# Side-chain edits in a nanobody against an XRE family transcriptional regulator

The target is an XRE family transcriptional regulator from Hyphomicrobiales, or possibly one domain of it. The site combines helical surface with adjoining loops. All structures and effects on binding described here are computed, and none has been tested by experiment.

Target sequence: MHIAYALRRENEMKPEDFTAWRERMGFNRVQAAEALGLSRNMPQRYEDGAAEIPLYIALACAALIRGIAPWPK

Starting nanobody (VHH): QVQLVESGGGVVQAGGSLRLSCAASGSTSNITVMAWYRQAPGNVRRLVAAINVKSGKTNYEDSVRGRFTISRDNAENTVSLQMNSLKPEDTAIYYCNVLIIEKKKRSVSHSWGQGTQVTVSS

Structure prediction before any mutation:
Amino acid sequence: MHIAYALRRENEMKPEDFTAWRERMGFNRVQAAEALGLSRNMPQRYEDGAAEIPLYIALACAALIRGIAPWPK
Amino acid sequence: QVQLVESGGGVVQAGGSLRLSCAASGSTSNITVMAWYRQAPGNVRRLVAAINVKSGKTNYEDSVRGRFTISRDNAENTVSLQMNSLKPEDTAIYYCNVLIIEKKKRSVSHSWGQGTQVTVSS
Repeated sequence: MHIAYALRRENEMKPEDFTAWRERMGFNRVQAAEALGLSRNMPQRYEDGAAEIPLYIALACAALIRGIAPWPK
Repeated sequence: QVQLVESGGGVVQAGGSLRLSCAASGSTSNITVMAWYRQAPGNVRRLVAAINVKSGKTNYEDSVRGRFTISRDNAENTVSLQMNSLKPEDTAIYYCNVLIIEKKKRSVSHSWGQGTQVTVSS
């Protein structure tokens, strides 16, 4: 197993992590999709484990919960 | 575009209560979430409580659950934080925040208040 696989697994956002983030933000699934620029069904697919959560989504969630504006602001 | 003014901070003894208030003005129609954050000395700013404008659903940081209550006055675009059973570790600058989603612009933004100091003495 490559070191890259191990690092990716340690940093993967799990379905339950997405749900926790969405609930902390006070979002329903449609609002989460809108905040992340996603199609309406993607939050459900992440939360059900039907789609893998990309790293860039995990980073966007971290920025949103900290109240950080999109770059370059 | 959205201006936020906090009030209600101050000095209180441990076990006491304070109520913070935040009035939003300006372009308020696209506010999705109203929230309180806090920043303790030497620490990062953290989300304390949030309320969804449409549903009224609330959520809280674990350390304040059961002690703090966020509420919203629909008519006045005012969000409040009732803080009971205050502890010295609640000492921080408290910031009002609104999250705005503008679907047609595909944009997300935050607006912040200037902050109000809460100091809990033992």

Residues are numbered sequentially along each chain, without an antibody numbering scheme. One part of the target's site runs from helical Glu23–Met25 through a loop at Gly26–Asn28 to helical Gln31, Glu34 and Ala35. The other comprises helical Leu64–Arg66 and the loop Gly67–Pro70. The starting binder meets this surface with all three complementarity-determining regions (CDRs) and with framework residues. Each mutant is made from the running best and compared with it.

## Asn52→Arg

Asn52→Arg in the binder's CDR2 is predicted to weaken binding greatly. The original asparagine hydrogen-bonds to the target's Gly26 backbone and to Gln31, whereas the arginine mutant cannot be placed reliably on the target. A long, charged side chain may not fit where a short amide does, although no contacts can be examined to confirm this. The starting design remains the running best.

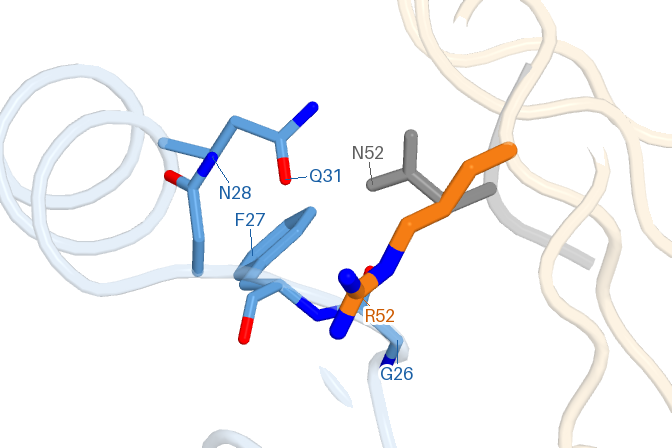
Asn52→Arg near target Gly26, Phe27, Asn28 and Gln31, with the old side chain gray, the new one orange and target residues blue, as in all close-ups. Only one of the repeated predictions is pictured each time, with dashes for its possible hydrogen bonds; only those that persist from model to model count as bonds in the text.

## Ile101→Phe

In the presence of Ile101→Phe in CDR3, predicted binding is diminished. Isoleucine rests against the target's Glu34 and Ala35. Phenylalanine also reaches Phe27 and Gln31, but the binder shifts: its Thr32 and Val33 move toward the target's Met25 and Gly26, and its Tyr37 loses a hydrogen bond to the target's Ile65 backbone. The ring seems to be accommodated at the expense of the wider interface, and Ile101 stays.

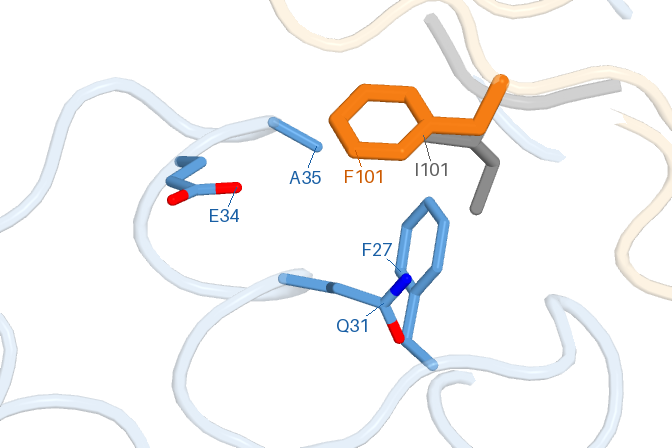
Ile101→Phe beside target Phe27, Gln31, Glu34 and Ala35, with the old binder superimposed on the new pose.

## Ile31→Ala

The Ile31→Ala mutant is expected to associate with the target more readily than the running best. Neither side chain at this CDR1 position makes lasting contact with the target. Elsewhere, binder Thr32 gains contact with target Phe27, and binder Leu47 with target Met25. The benefit is presumably indirect, perhaps because a smaller residue lets CDR1 settle differently. Ala31 is carried forward.

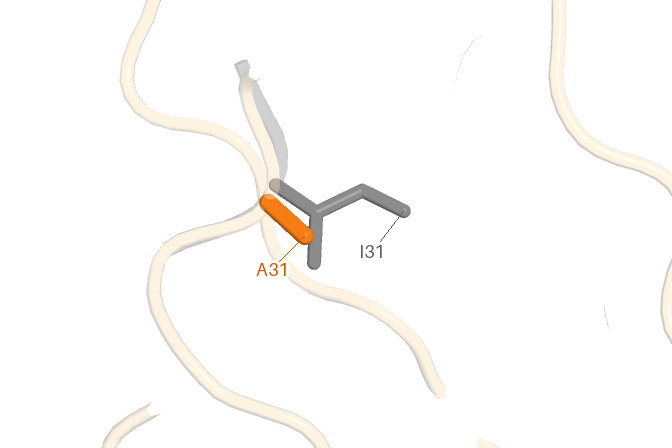
Ile31→Ala in the binder, with no target residue near enough to be drawn.

## His110→Ile

His110→Ile in CDR3 strengthens predicted binding. Histidine touches only the target's Gly67, while isoleucine reaches Ile68 as well, and binder Val108 exchanges target Leu64 for Pro70. This target loop is largely nonpolar, so a branched hydrocarbon plausibly suits it better than a polar ring. Ile110 joins Ala31 in the running best.

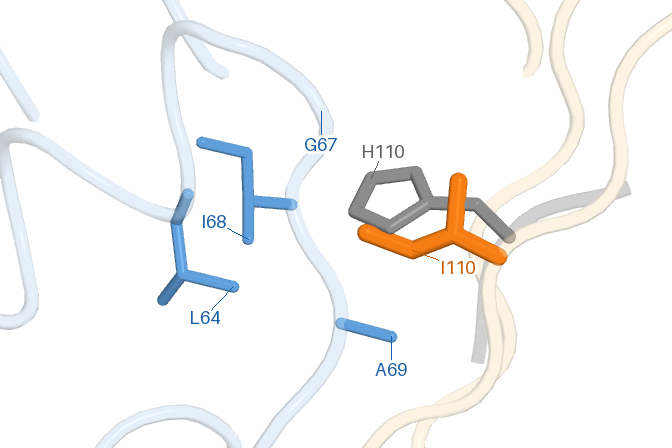
His110→Ile beside target Leu64, Gly67, Ile68 and Ala69.

## Ile101→Trp

With Ile101→Trp, modelled binding is sharply diminished. In the running best, Ile101 lies against the target's Gln31, Glu34 and Ala35. Tryptophan retains only Glu34, and binder Lys103 loses its close packing against that glutamate. As with phenylalanine, an aromatic side chain seems too bulky to sit properly on this helix. The edit is discarded.

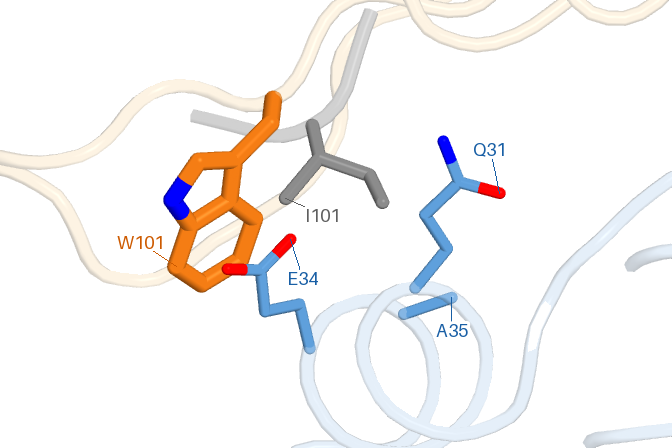
Ile101→Trp beside target Gln31, Glu34 and Ala35.

## Ile110→Trp

The Ile110→Trp mutant is predicted to bind less readily than the running best. Tryptophan keeps the target's Gly67 and Ile68 and adds Leu64 and Ala69, but binder Val108 loses target Pro70. The large ring may crowd its neighbor, so that broader contact at one position comes with a poorer fit overall. Ile110 is retained.

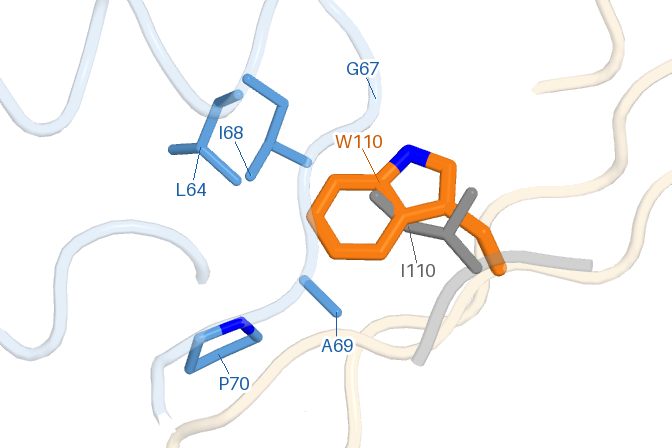
Ile110→Trp beside target Leu64 and the Gly67–Pro70 loop.

## Ile101→Gln

Ile101→Gln is predicted to weaken binding substantially. Glutamine forms a hydrogen bond to the target's Gln31 backbone, but gives up isoleucine's packing against Gln31, Glu34 and Ala35. The new bond apparently cannot repay that loss and the cost of stripping water from an amide. Taken with the aromatic mutants, this suggests a need for both nonpolar character and moderate size, and isoleucine stays.

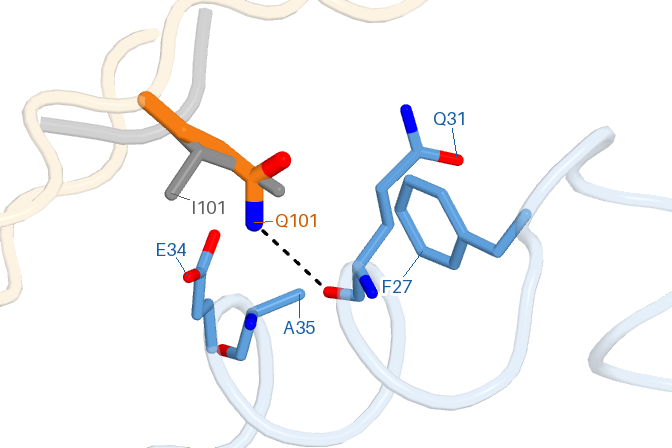
Ile101→Gln beside target Phe27, Gln31, Glu34 and Ala35.

## Val33→Ile and Val108→Ala

When Val33→Ile and Val108→Ala are made together, computed binding is much diminished. In CDR1, Ile33 meets the target's Gly26 and Phe27 just as valine does. In CDR3, Val108 contacts the target's Ala35 and Pro70, whereas alanine only grazes Pro70. Binder Asn59 gains a hydrogen bond to the target's Arg24 backbone. Lost packing at position 108 is a plausible cause, but the edits are not separated, and neither is adopted here.

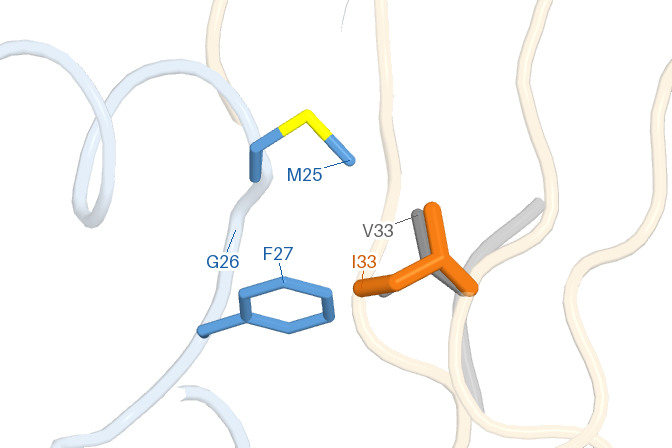
Val33→Ile, one edit of the pair, beside target Met25, Gly26 and Phe27.

## Asn52→Gln

The Asn52→Gln mutant is expected to associate far less readily than the running best. Glutamine still hydrogen-bonds to the target's Gly26 backbone and Gln31, so the contacts do not explain the result. Its extra methylene group may strain the geometry or add flexibility that must be given up on binding. Asn52 is kept.

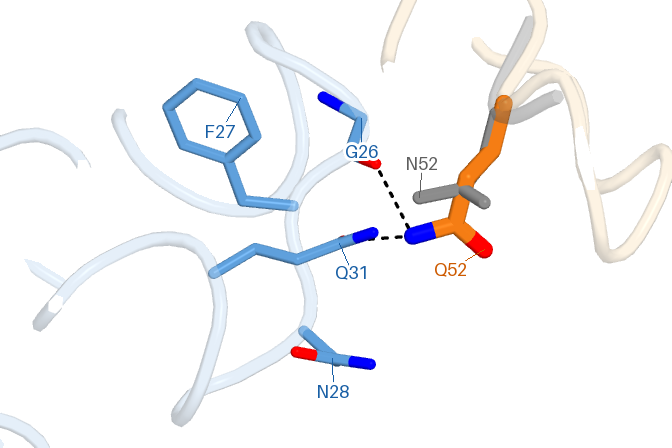
Asn52→Gln near target Gly26, Phe27, Asn28 and Gln31.

## Lys103→Tyr and Ile110→His

Lys103→Tyr and Ile110→His, both in CDR3, together weaken predicted binding markedly. Tyrosine still touches the target's Glu34 but cannot form lysine's salt bridge, and histidine keeps target Gly67 while losing Ile68. Binder Val108 also loses target Pro70, and binder Ile101 trades target Gln31 for Phe27. Since this reverses the favorable His110→Ile edit, histidine probably accounts for part of the decline, leaving tyrosine's share unknown. Both edits are dropped.

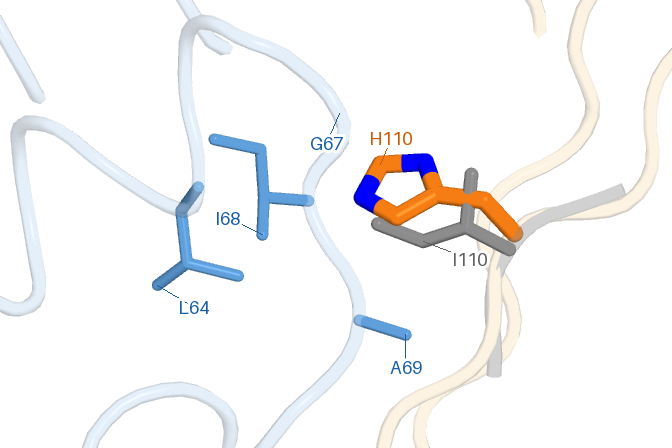
Ile110→His, one edit of the pair, beside target Leu64, Gly67, Ile68 and Ala69.

## Glu102→Lys

In the presence of Glu102→Lys, predicted binding appears essentially unaffected. Although this CDR3 position lies between the binder's interface residues Ile101 and Lys103, neither glutamate nor lysine engages the target persistently. That probably explains why a charge reversal is tolerated. The running best keeps Glu102.

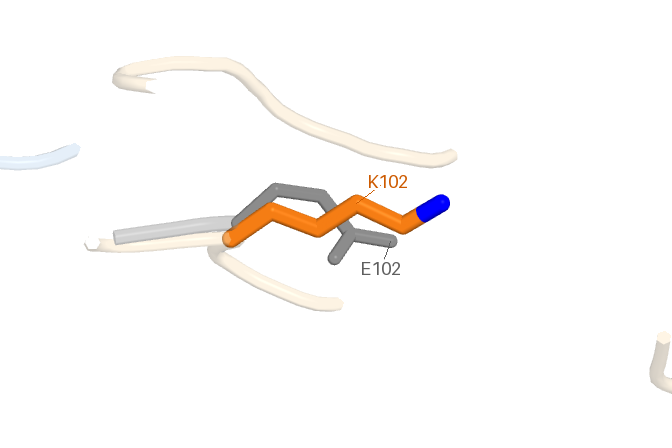
Glu102→Lys in the binder, where no target residue lies close enough to be shown.

## Val108→Phe

The Val108→Phe mutant binds less readily than the running best in the prediction. Phenylalanine preserves valine's contacts with the target's Ala35 and Pro70 and adds Leu64 and Ala69, but binder Ile110 loses target Ile68. This mirrors Ile110→Trp: the two binder positions seem to share limited space, so enlarging either displaces the other. Val108 stays.

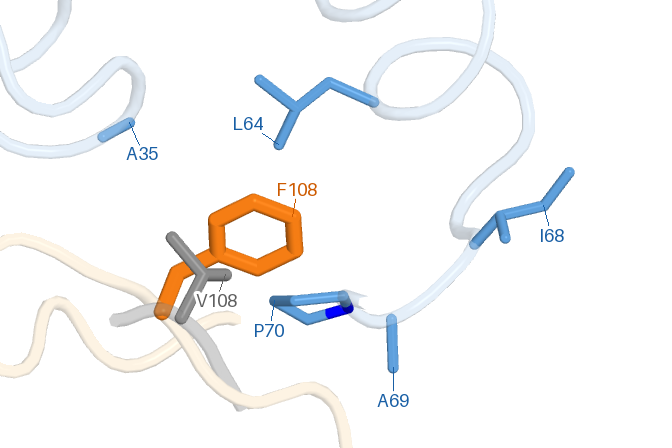
Val108→Phe beside target Ala35, Leu64, Ile68, Ala69 and Pro70.

## Val33→Ile and Lys54→Glu

Val33→Ile with Lys54→Glu is predicted to strengthen binding. Ile33 again maintains valine's contacts with the target's Gly26 and Phe27. In CDR2, Lys54 has no stable partner on the target, whereas glutamate hydrogen-bonds to Gln31, whose amide is a suitable donor for a carboxylate. Binder Ile110 also gains target Ala69, while binder Asn59 loses packing against target Glu23.

The new hydrogen bond may contribute, but neither edit is tested alone. The result does show that Ile33 can be accommodated, which points toward Ala108 as the liability in the earlier pair. Ile33 and Glu54 both enter the running best.

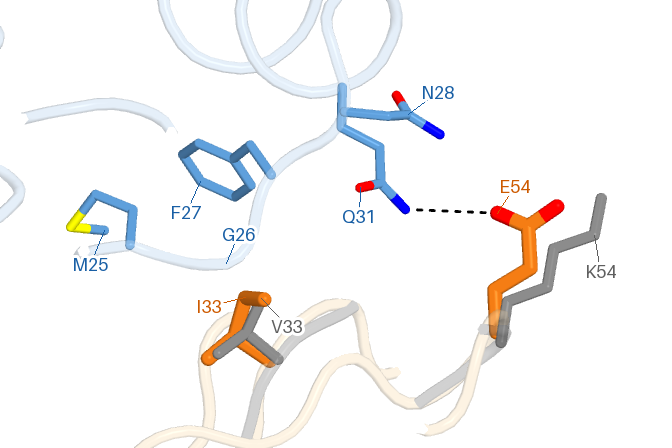
Val33→Ile and Lys54→Glu near target Met25, Gly26, Phe27, Asn28 and Gln31.

## Ile33→Asp and Ser107→Thr

With Ile33→Asp and Ser107→Thr, modelled binding is greatly diminished. Aspartate keeps contact with the target's Phe27 but loses Gly26. At CDR3 position 107, serine and threonine alike only brush the target's Pro70. Placing a charge against an aromatic ring without a compensating partner is the likelier problem, although the pair does not isolate it. Neither edit is carried forward.

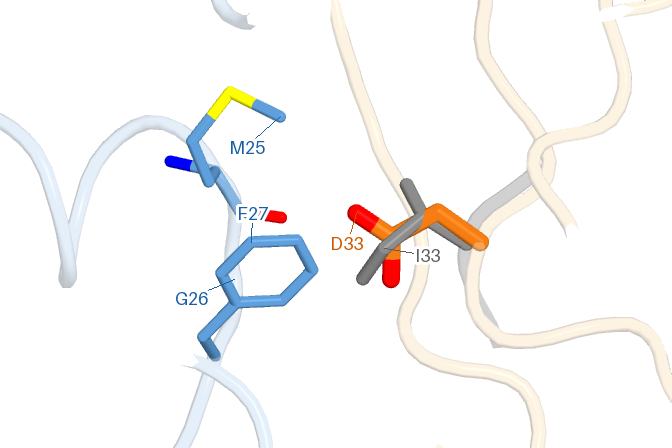
Ile33→Asp, one edit of the pair, beside target Met25, Gly26 and Phe27.

## Asn59→Tyr

The Asn59→Tyr mutant is predicted to associate less readily than the running best. This CDR2 asparagine hydrogen-bonds to the target's Glu23 backbone. Tyrosine instead lies against and hydrogen-bonds to Arg24, and the binder's Leu47 backbone loses its own hydrogen bond to that arginine. The ring may therefore be competing with the framework for an existing partner. Asn59 is retained.

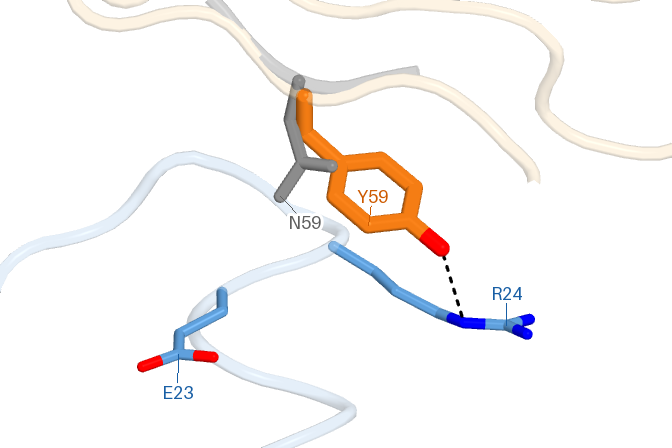
Asn59→Tyr beside target Glu23 and Arg24.

## Glu54→Asp

Glu54→Asp leaves predicted binding about as it is. The shorter carboxylate still hydrogen-bonds to the target's Gln31, suggesting some tolerance of length here. The salt bridge between binder Lys103 and target Glu34 disappears without an evident penalty, so it may not be essential. Glu54 remains in the running best.

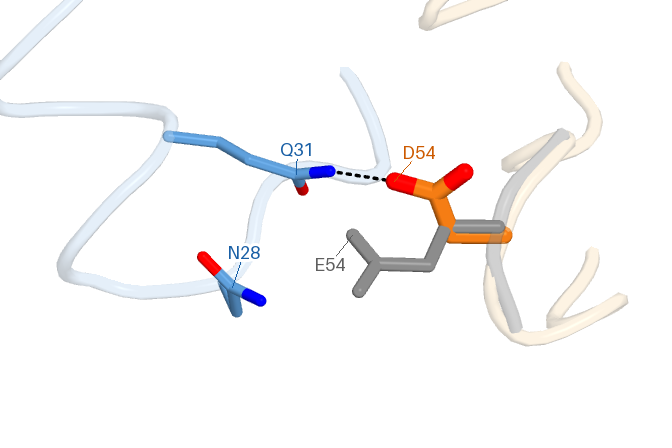
Glu54→Asp near target Asn28 and Gln31.

## Asn52→Tyr and Ile101→Leu

In the presence of Asn52→Tyr and Ile101→Leu, predicted binding is severely diminished. No reliable bound arrangement emerges, so the fate of Asn52's hydrogen bonds to target Gly26 and Gln31, and of Ile101's packing on the adjacent helix, cannot be traced. Tyrosine fits the pattern of larger residues faring poorly at position 52, but leucine's effect cannot be judged separately. Both edits are discarded.

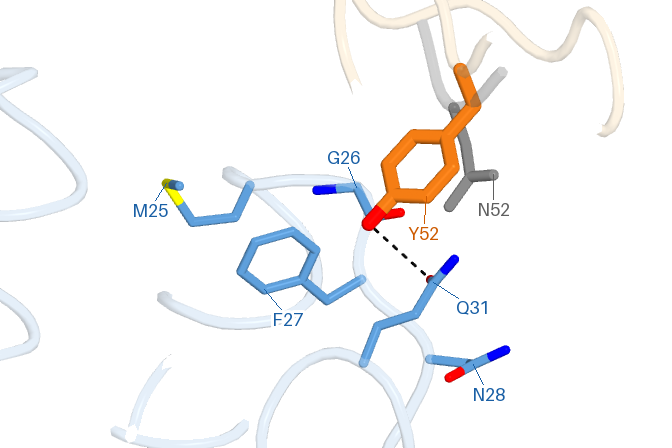
Asn52→Tyr, one edit of the pair, near target Met25, Gly26, Phe27, Asn28 and Gln31.

## The resulting design

The best design overall carries Ile31→Ala, Val33→Ile, Lys54→Glu and His110→Ile. It is predicted to bind far better than the starting nanobody, and its interface is modelled with confidence.

Final sequence: QVQLVESGGGVVQAGGSLRLSCAASGSTSNATIMAWYRQAPGNVRRLVAAINVESGKTNYEDSVRGRFTISRDNAENTVSLQMNSLKPEDTAIYYCNVLIIEKKKRSVSISWGQGTQVTVSS

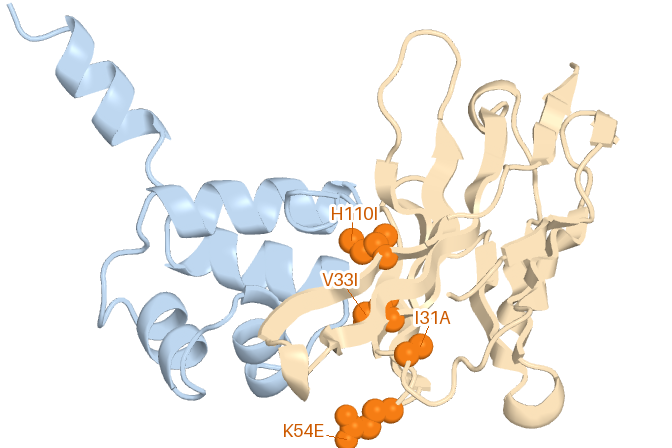
The whole final complex, with the target pale blue, the binder pale orange and side chains that differ from the start shown as orange spheres.

## What the target wants from a binder

The predictions favor medium-sized, branched nonpolar side chains in CDR3: Ile101 against the target's Gln31, Glu34 and Ala35, Val108 against Ala35 and Pro70, and Ile110 along Gly67–Ala69. Valine or isoleucine at binder position 33 suits the target's Gly26 and Phe27. Alanine is preferred to isoleucine at binder position 31, apparently for indirect reasons.

In CDR2, the predictions favor short amides, with Asn52 bonding to the target's Gly26 backbone and Gln31, and Asn59 to the Glu23 backbone. Either acidic residue at binder position 54 can engage target Gln31. Binder Lys103 pairs with target Glu34, though the value of that pairing is uncertain. Binder Tyr37, Leu47, Leu99 and Trp112 complete the interface at target Ile65–Arg66, Arg24, Phe27 and Gly67, respectively, and Thr32 meets Phe27 and Gln31, but none of these is varied.

The edits to avoid are longer side chains at binder position 52, aromatic rings at 59, 101, 108 and 110, and glutamine at 101. Evidence from paired edits also argues, less firmly, against a charge at 33 or alanine at 108. Across this site, the predictions reward a side chain that fits without displacing its neighbors over one that simply reaches more of the target.